Biochemist: The target is a phospholipase A2 from Strongylidae, possibly one domain of the protein. Its site is largely helical, with hydrophobic side chains alongside charged ones.

The target sequence is: MLRNILLLLLSLTYIAADHEIASIPMNLALINFDGMCKCELGYTALVYKGHGCWCGTGASGTPVDEVDTCCKARALCYRAARTSGKCTFMGLYTDMYNWDCIDRIAICKGKTECEKALCACDTAAVRCWARQPKPKSKKKCNKA

The starting minibinder, 75 residues long, is: NEEPYENLTPDQQTNRELKKIIAEDLFAVTKEQAAKHGLSTDAVDAGAKITDADEKLAAAVGIMKEVMAEIKAQQ

The two are predicted to dock like this:
Amino acid sequence: MLRNILLLLLSLTYIAADHEIASIPMNLALINFDGMCKCELGYTALVYKGHGCWCGTGASGTPVDEVDTCCKARALCYRAARTSGKCTFMGLYTDMYNWDCIDRIAICKGKTECEKALCACDTAAVRCWARQPKPKSKKKCNKA
Amino acid sequence: NEEPYENLTPDQQTNRELKKIIAEDLFAVTKEQAAKHGLSTDAVDAGAKITDADEKLAAAVGIMKEVMAEIKAQQ
Repeated sequence: MLRNILLLLLSLTYIAADHEIASIPMNLALINFDGMCKCELGYTALVYKGHGCWCGTGASGTPVDEVDTCCKARALCYRAARTSGKCTFMGLYTDMYNWDCIDRIAICKGKTECEKALCACDTAAVRCWARQPKPKSKKKCNKA
Repeated sequence: NEEPYENLTPDQQTNRELKKIIAEDLFAVTKEQAAKHGLSTDAVDAGAKITDADEKLAAAVGIMKEVMAEIKAQQ
């Protein structure tokens, strides 16, 4: 998502912009991901939106902490689902997977390869975040 | 008409907010794709004015499907 003219102009003031690494798409699966956060973490995924370099619309730079590293891993996982051919471009944005919350554990029930891949990306991210304290405030991306 | 924000549970509040965030991103991606392929962005601009979260999200998905189908038809 980070492909606007403003970022191109800003790169004229920065030599090493990592903008070519894709941002996390804000897609229909995000509804499911938010539910998984509530299931396993007890709070909405919106807690993380805009944290660091990778937990929002940004898609470049060195993660600012372990929470942001989880976000980067999720973004790369989604990218792999697209580049491997498991998800079409449209599917990456509009596919939703079935899942259940059972005893605070998210269980993937997706049927297509795209649904399985996106659900796996999301559960891995939620569990990555579960190993970190809940952030009290959102850190900014440290641009070089 | 959309239920007033203060009548929603916290989960309903975050779900409404999430739907609006998703819809806005889908519109942005769709507008970029339409412009890149010489297609009108009028439908996206109209959809972006929708205020009801469920209606806005449904419009964002539908318009994206239509634009992407038209792009495929050009090929």

How do they meet?

Structural biologist: Every structure and outcome here is computed, not measured. Binder helix 1 runs from target K38, past L30 and I31, to F89 and Y93. Binder helix 3 lies against target L28, F89, M90 and Y93. Each mutant is built from the incumbent, the best design so far, and compared with it.

Biochemist: What does T14->E/I22->M/M64->R do to the binder?

Structural biologist: Predicted affinity falls sharply. In the incumbent, T14 hydrogen-bonds to target K38, I22 nestles among target residues including L28, L30 and I31, and M64 meets target M90 and Y93. The mutant cannot be placed reliably, and no single replacement can be blamed.

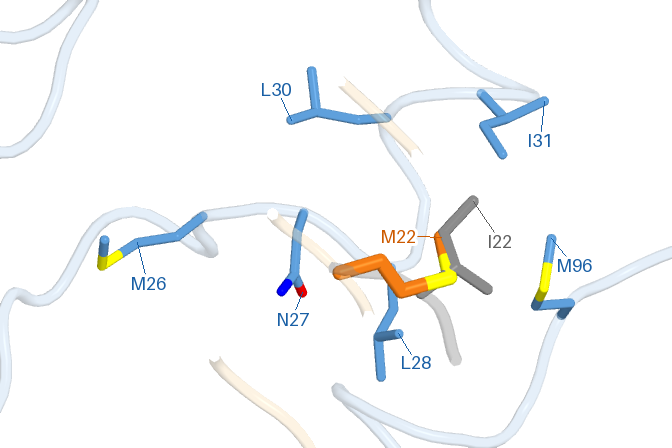
Binder I22->M, with the old side chain gray, the new one orange, and target residues including L28, L30 and I31 blue. Here and below, any dashes link polar atoms that lie close in one sampled model; the text counts only contacts that most of the models share.

Biochemist: And M64->I alone?

Structural biologist: It is disfavored by the calculation. This helix 3 residue keeps target M90 but loses Y93, while binder T14 and V29 lose target L46 and F89, respectively. Isoleucine, branched near the backbone, may lack the necessary reach.

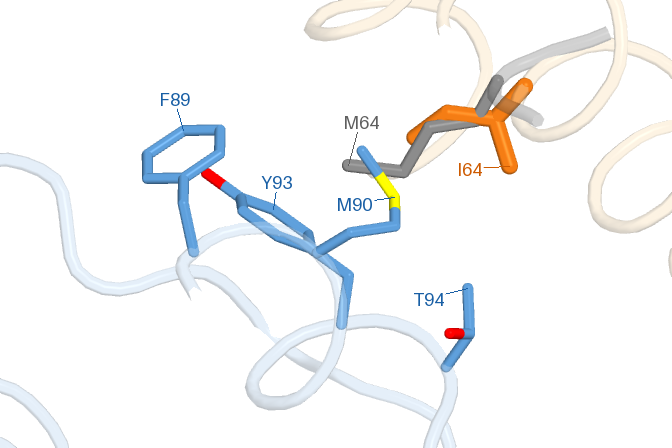
Binder M64->I with target F89, M90, Y93 and T94.

Biochemist: What about T14->A?

Structural biologist: This mutant is expected to be a weaker binder. Alanine gives up the hydrogen bond to target K38 and the packing against T44 and L46, and the pose shifts. The lost bulk may matter, apart from the hydroxyl.

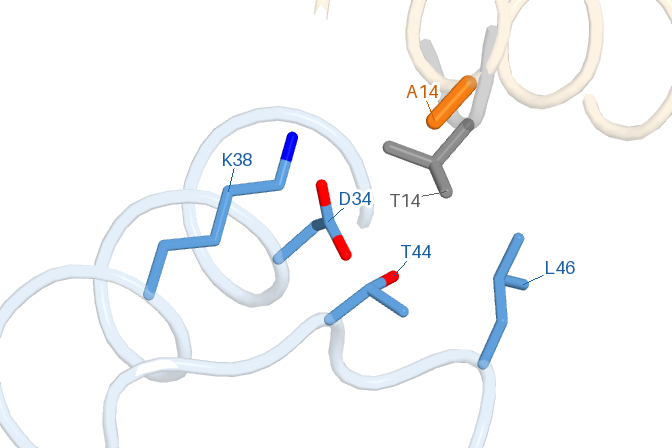
Binder T14->A with target K38, T44 and L46.

Biochemist: How does V61->A fare?

Structural biologist: Predicted affinity falls. Valine in helix 3 rests against target L28, a hydrophobic contact that alanine seems too short to maintain.

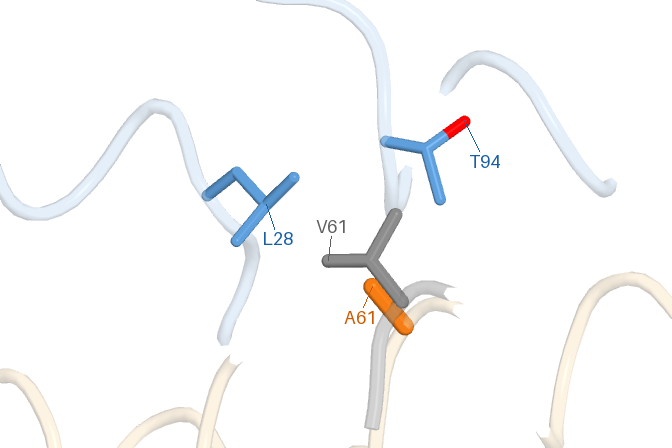
Binder V61->A with target L28 and T94.

Biochemist: And K65->L, one turn along?

Structural biologist: The calculation disfavors it. Both side chains touch target M90, so the contacts do not explain the difference.

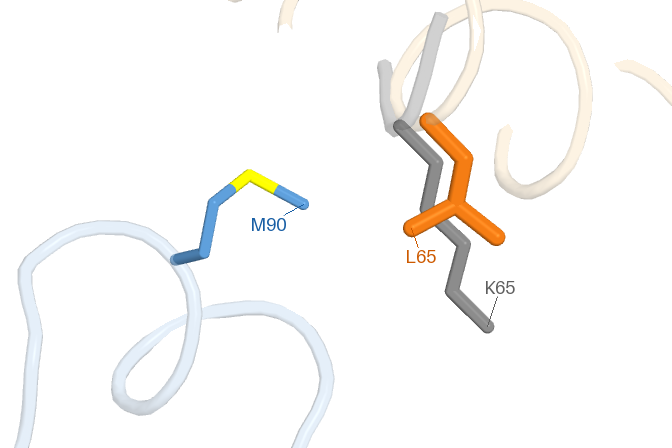
Binder K65->L with target M90.

Biochemist: What happens with L18->T/I21->D/A28->M in helix 1?

Structural biologist: It is strongly disfavored, and no dependable binding arrangement emerges. Beforehand, L18 contacts target L30, I31 and D34, I21 lies against target K49, and A28 has no lasting partner. Making positions 18 and 21 polar may spoil the packing, but their effects are not isolated.

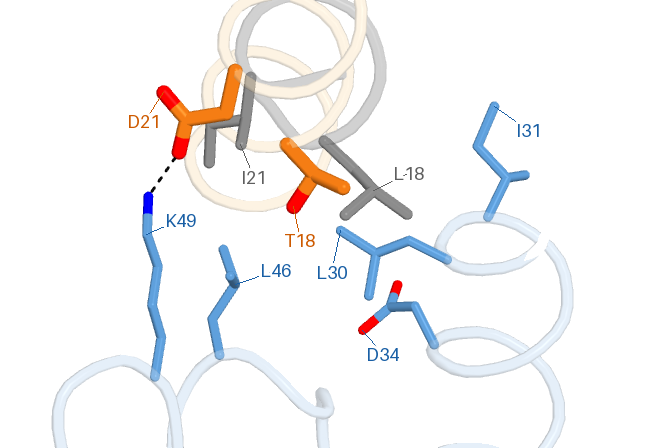
Binder L18->T/I21->D with target L30, I31, D34, L46 and K49.

Biochemist: And E32->D?

Structural biologist: Predicted affinity rises, making this the incumbent. The replacement shortens a helix 1 side chain while keeping its charge. Neither version consistently touches the target, so the contacts offer no reason.

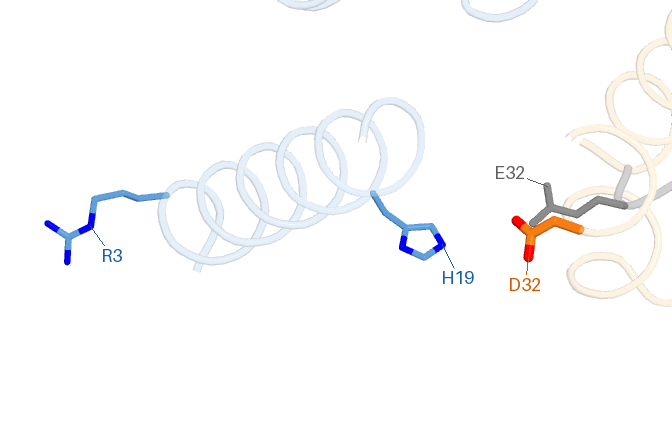
Binder E32->D with target R3 and H19.

Biochemist: With D32 in place, what does L18->K/V61->Q/M64->L do?

Structural biologist: A much weaker binder is expected, with its position uncertain. The incumbent's L18 and V61 cover the target patch around L28, L30 and I31, and its M64 reaches target F89, M90 and Y93. Burying charged or polar groups could be costly, though the replacement at 64 may also contribute.

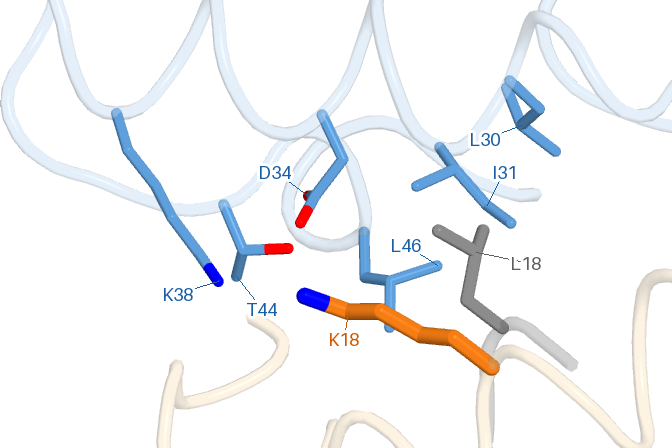
Binder L18->K, laid onto the earlier pose, with target L30, I31, D34 and L46.

Biochemist: What about M64->V?

Structural biologist: Predicted affinity falls steeply. There is no trustworthy pose to inspect, but valine is branched like isoleucine and smaller still, so it probably cannot span target F89, M90 and Y93 as methionine does.

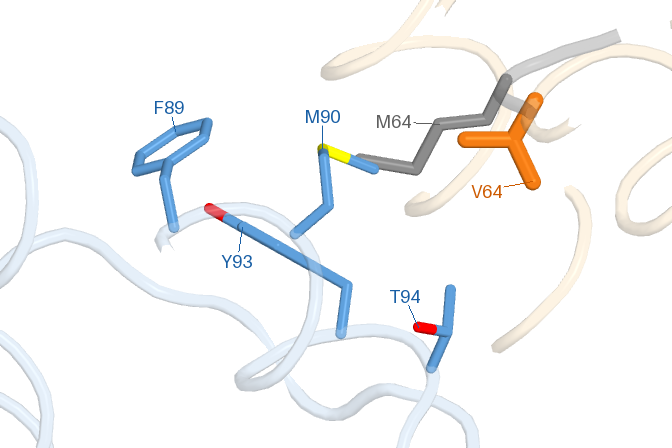
Binder M64->V with target F89, M90, Y93 and T94.

Biochemist: And A28->K?

Structural biologist: Predicted affinity is essentially unchanged, so the incumbent stays. Neither residue steadily engages the target, which may be why the added charge is tolerated.

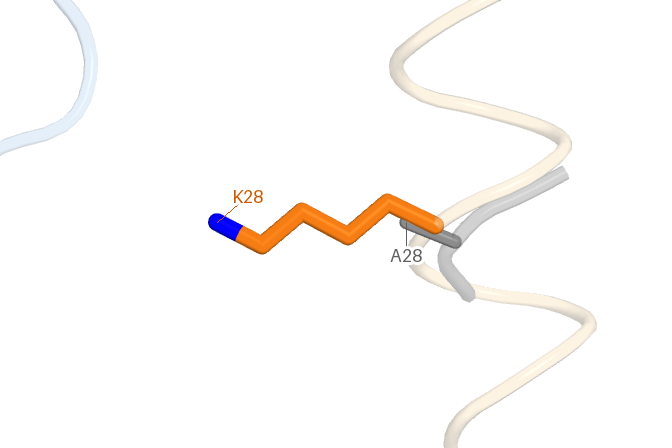
Binder A28->K, with no target residue near enough to draw.

Biochemist: How does N15->W fare?

Structural biologist: The calculation strongly disfavors it. In the incumbent, N15 on helix 1 only grazes target D34 and K38. Tryptophan gains target I31, but binder I22 loses target M26, and binder D25 loses its hydrogen bond to that residue's backbone. The bulky ring may disturb how the helix sits.

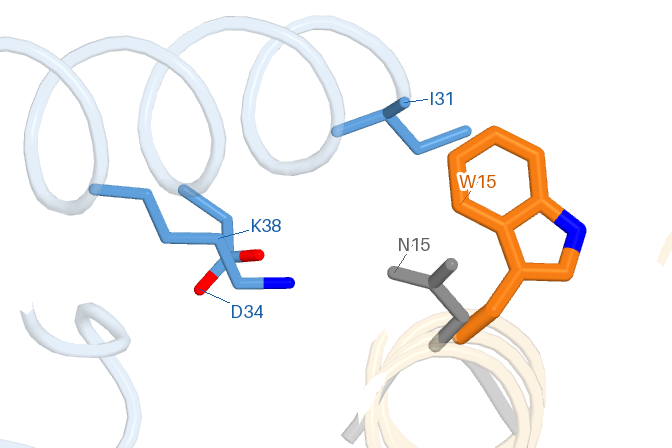
Binder N15->W with target I31, D34 and K38.

Biochemist: What does L26->N do?

Structural biologist: This is expected to be a far weaker binder. Leucine on helix 1 leans against target Y93, whereas the mutant finds no convincing placement. A polar amide is probably a poor substitute beside that aromatic ring.

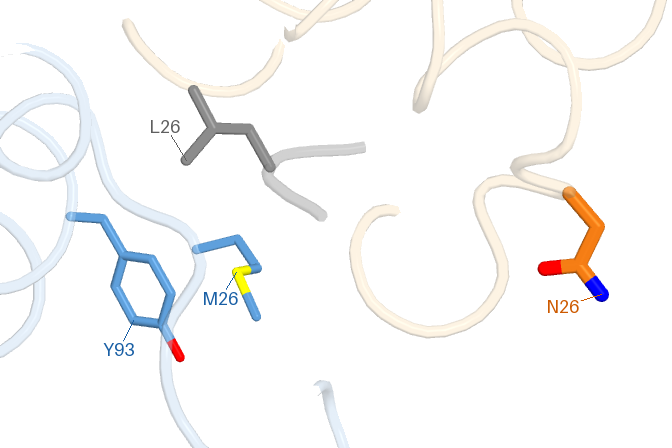
Binder L26->N, laid onto the earlier pose, with target M26 and Y93.

Biochemist: And L18->N/L26->F/V61->Y?

Structural biologist: Predicted affinity falls greatly, leaving the new contacts uncertain. Previously, L18 meets target L30, I31 and D34, L26 meets target Y93, and V61 meets target L28. Polarity at 18 or crowding by the new rings could each be responsible.

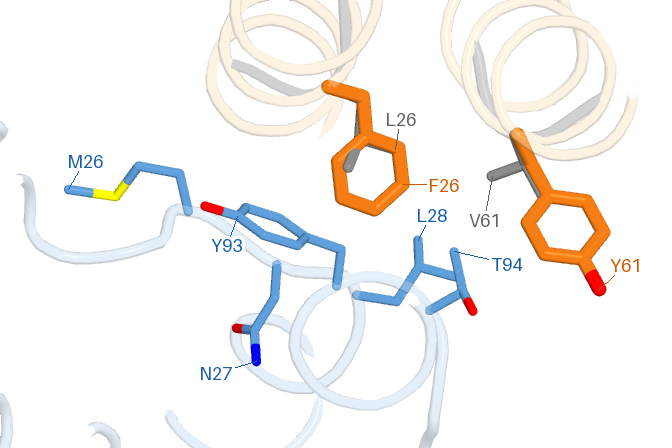
Binder L26->F/V61->Y, laid onto the earlier pose, with target M26, L28, Y93 and T94.

Biochemist: What about N15->S?

Structural biologist: It is disfavored by the calculation. Serine loses even asparagine's glancing contact with target D34 and K38, suggesting that some reach is useful here.

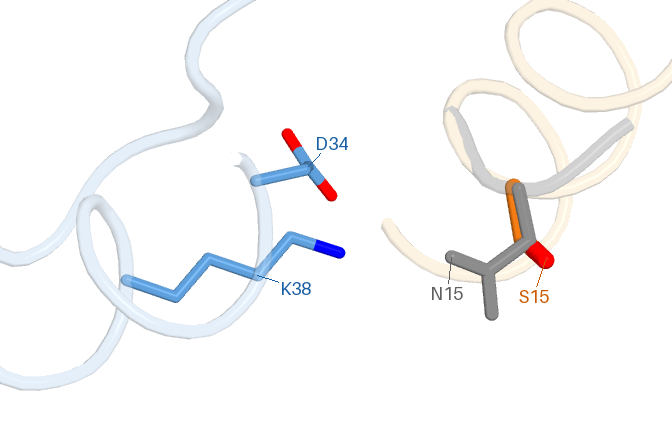
Binder N15->S with target D34 and K38.

Biochemist: And D25->N?

Structural biologist: The calculation favors it, and it joins D32 in the incumbent. Asparagine retains the packing and backbone hydrogen bond with target M26 and adds both with target S23, although binder I22 loses target M26. Unlike aspartate, the amide can donate hydrogen bonds, which plausibly suits exposed backbone carbonyls.

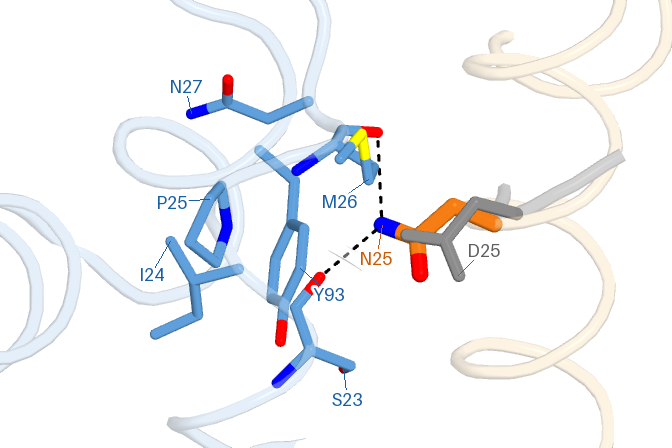
Binder D25->N with target S23, M26 and their neighbors.

Biochemist: What happens with T14->V/N15->L/I63->V?

Structural biologist: A stronger binder is expected, and all three replacements are carried forward. V14 loses the hydrogen bond to target K38 but stays against T44 and L46. L15 trades a brush with target D34 and K38 for packing against I31, without the losses seen with tryptophan. Position 63 in helix 3 has no stable target contact either way. Better hydrophobic coverage is a plausible cause, but no replacement earns individual credit.

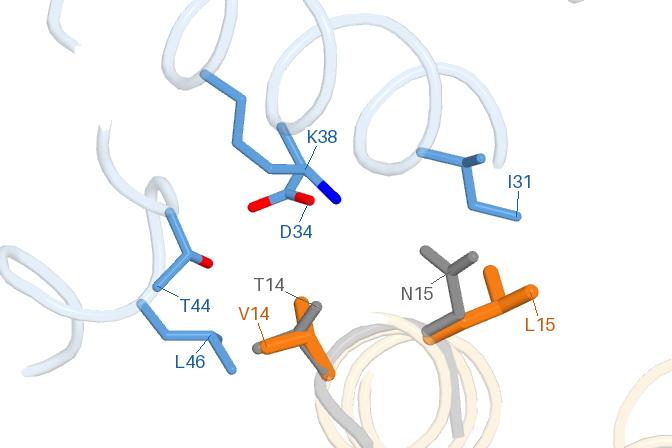
Binder T14->V/N15->L with target I31, D34, K38, T44 and L46.

Biochemist: How does M64->F fare?

Structural biologist: Predicted affinity holds about level, and methionine stays. Phenylalanine keeps target F89, M90 and Y93 and adds T94. That fits a need for reach, and shows that an extra contact need not bring a gain.

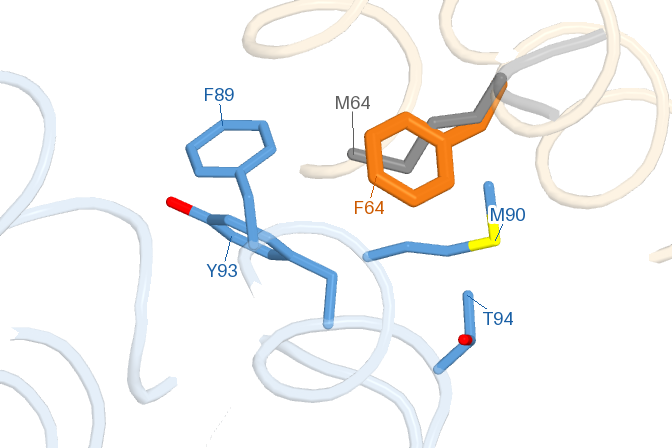
Binder M64->F with target F89, M90, Y93 and T94.

Biochemist: And Q33->N?

Structural biologist: It is heavily disfavored by the calculation. Glutamine on helix 1 lies against target F89, while the mutant has no reliable pose. Removing a methylene may put that ring out of reach, though this hardly explains so large an effect.

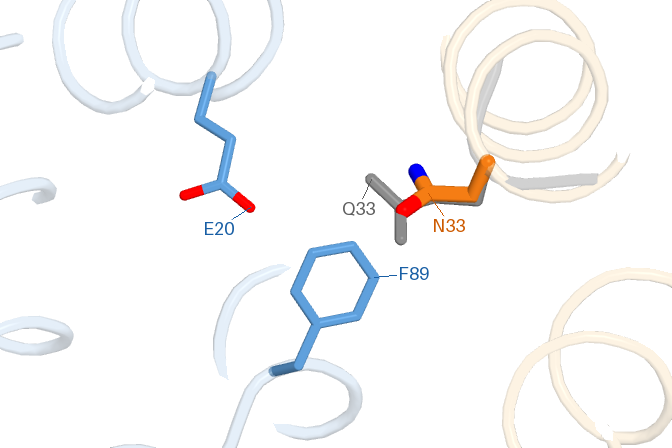
Binder Q33->N, laid onto the earlier pose, with target E20 and F89.

Biochemist: Which design comes out best overall?

Structural biologist: The one carrying T14->V/N15->L/D25->N/E32->D/I63->V. It is expected to be a much stronger binder than the start, and its interface is modelled with confidence.

Its sequence is: NEEPYENLTPDQQVLRELKKIIAENLFAVTKDQAAKHGLSTDAVDAGAKITDADEKLAAAVGVMKEVMAEIKAQQ

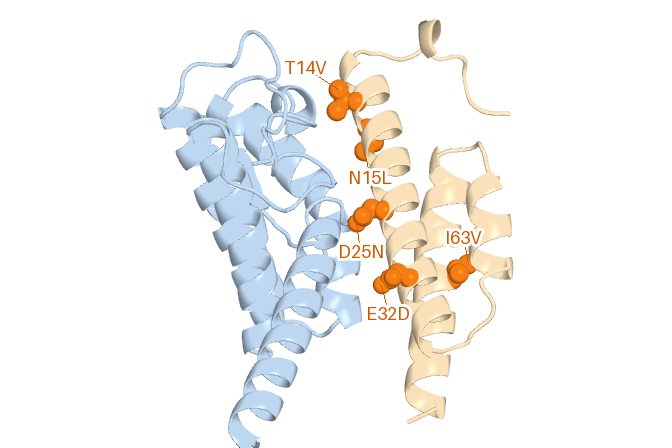
The whole final complex, with the target pale blue, the binder pale orange, and side chains that differ from the start as orange spheres.

Biochemist: So what does this target want from a binder?

Structural biologist: The predictions favor a stripe of medium-sized hydrophobic side chains along helix 1. Binder V14, L15, L18 and I22 cover the target surface formed by L28, L30, I31, T44 and L46, with binder I21 against target M26 and K49. Helix 3 adds V61 against target L28. Binder L26, V29, Q33, M64, K65 and M68 cover the target patch of F89, M90 and Y93, where position 64 does best with the reach of methionine or phenylalanine.

Among polar residues, the calculation favors an amide at binder position 25, facing the backbone of target S23 and M26, and aspartate at 32 for no evident reason. Binder D11 keeps a salt bridge to target K38, though no mutant tests it.

The predictions argue against alanine at binder position 14 or 61, serine or tryptophan at 15, asparagine at 26 or 33, isoleucine or valine at 64, and leucine at 65. Polar residues at 18 also look unfavorable, although that evidence comes only from combined replacements.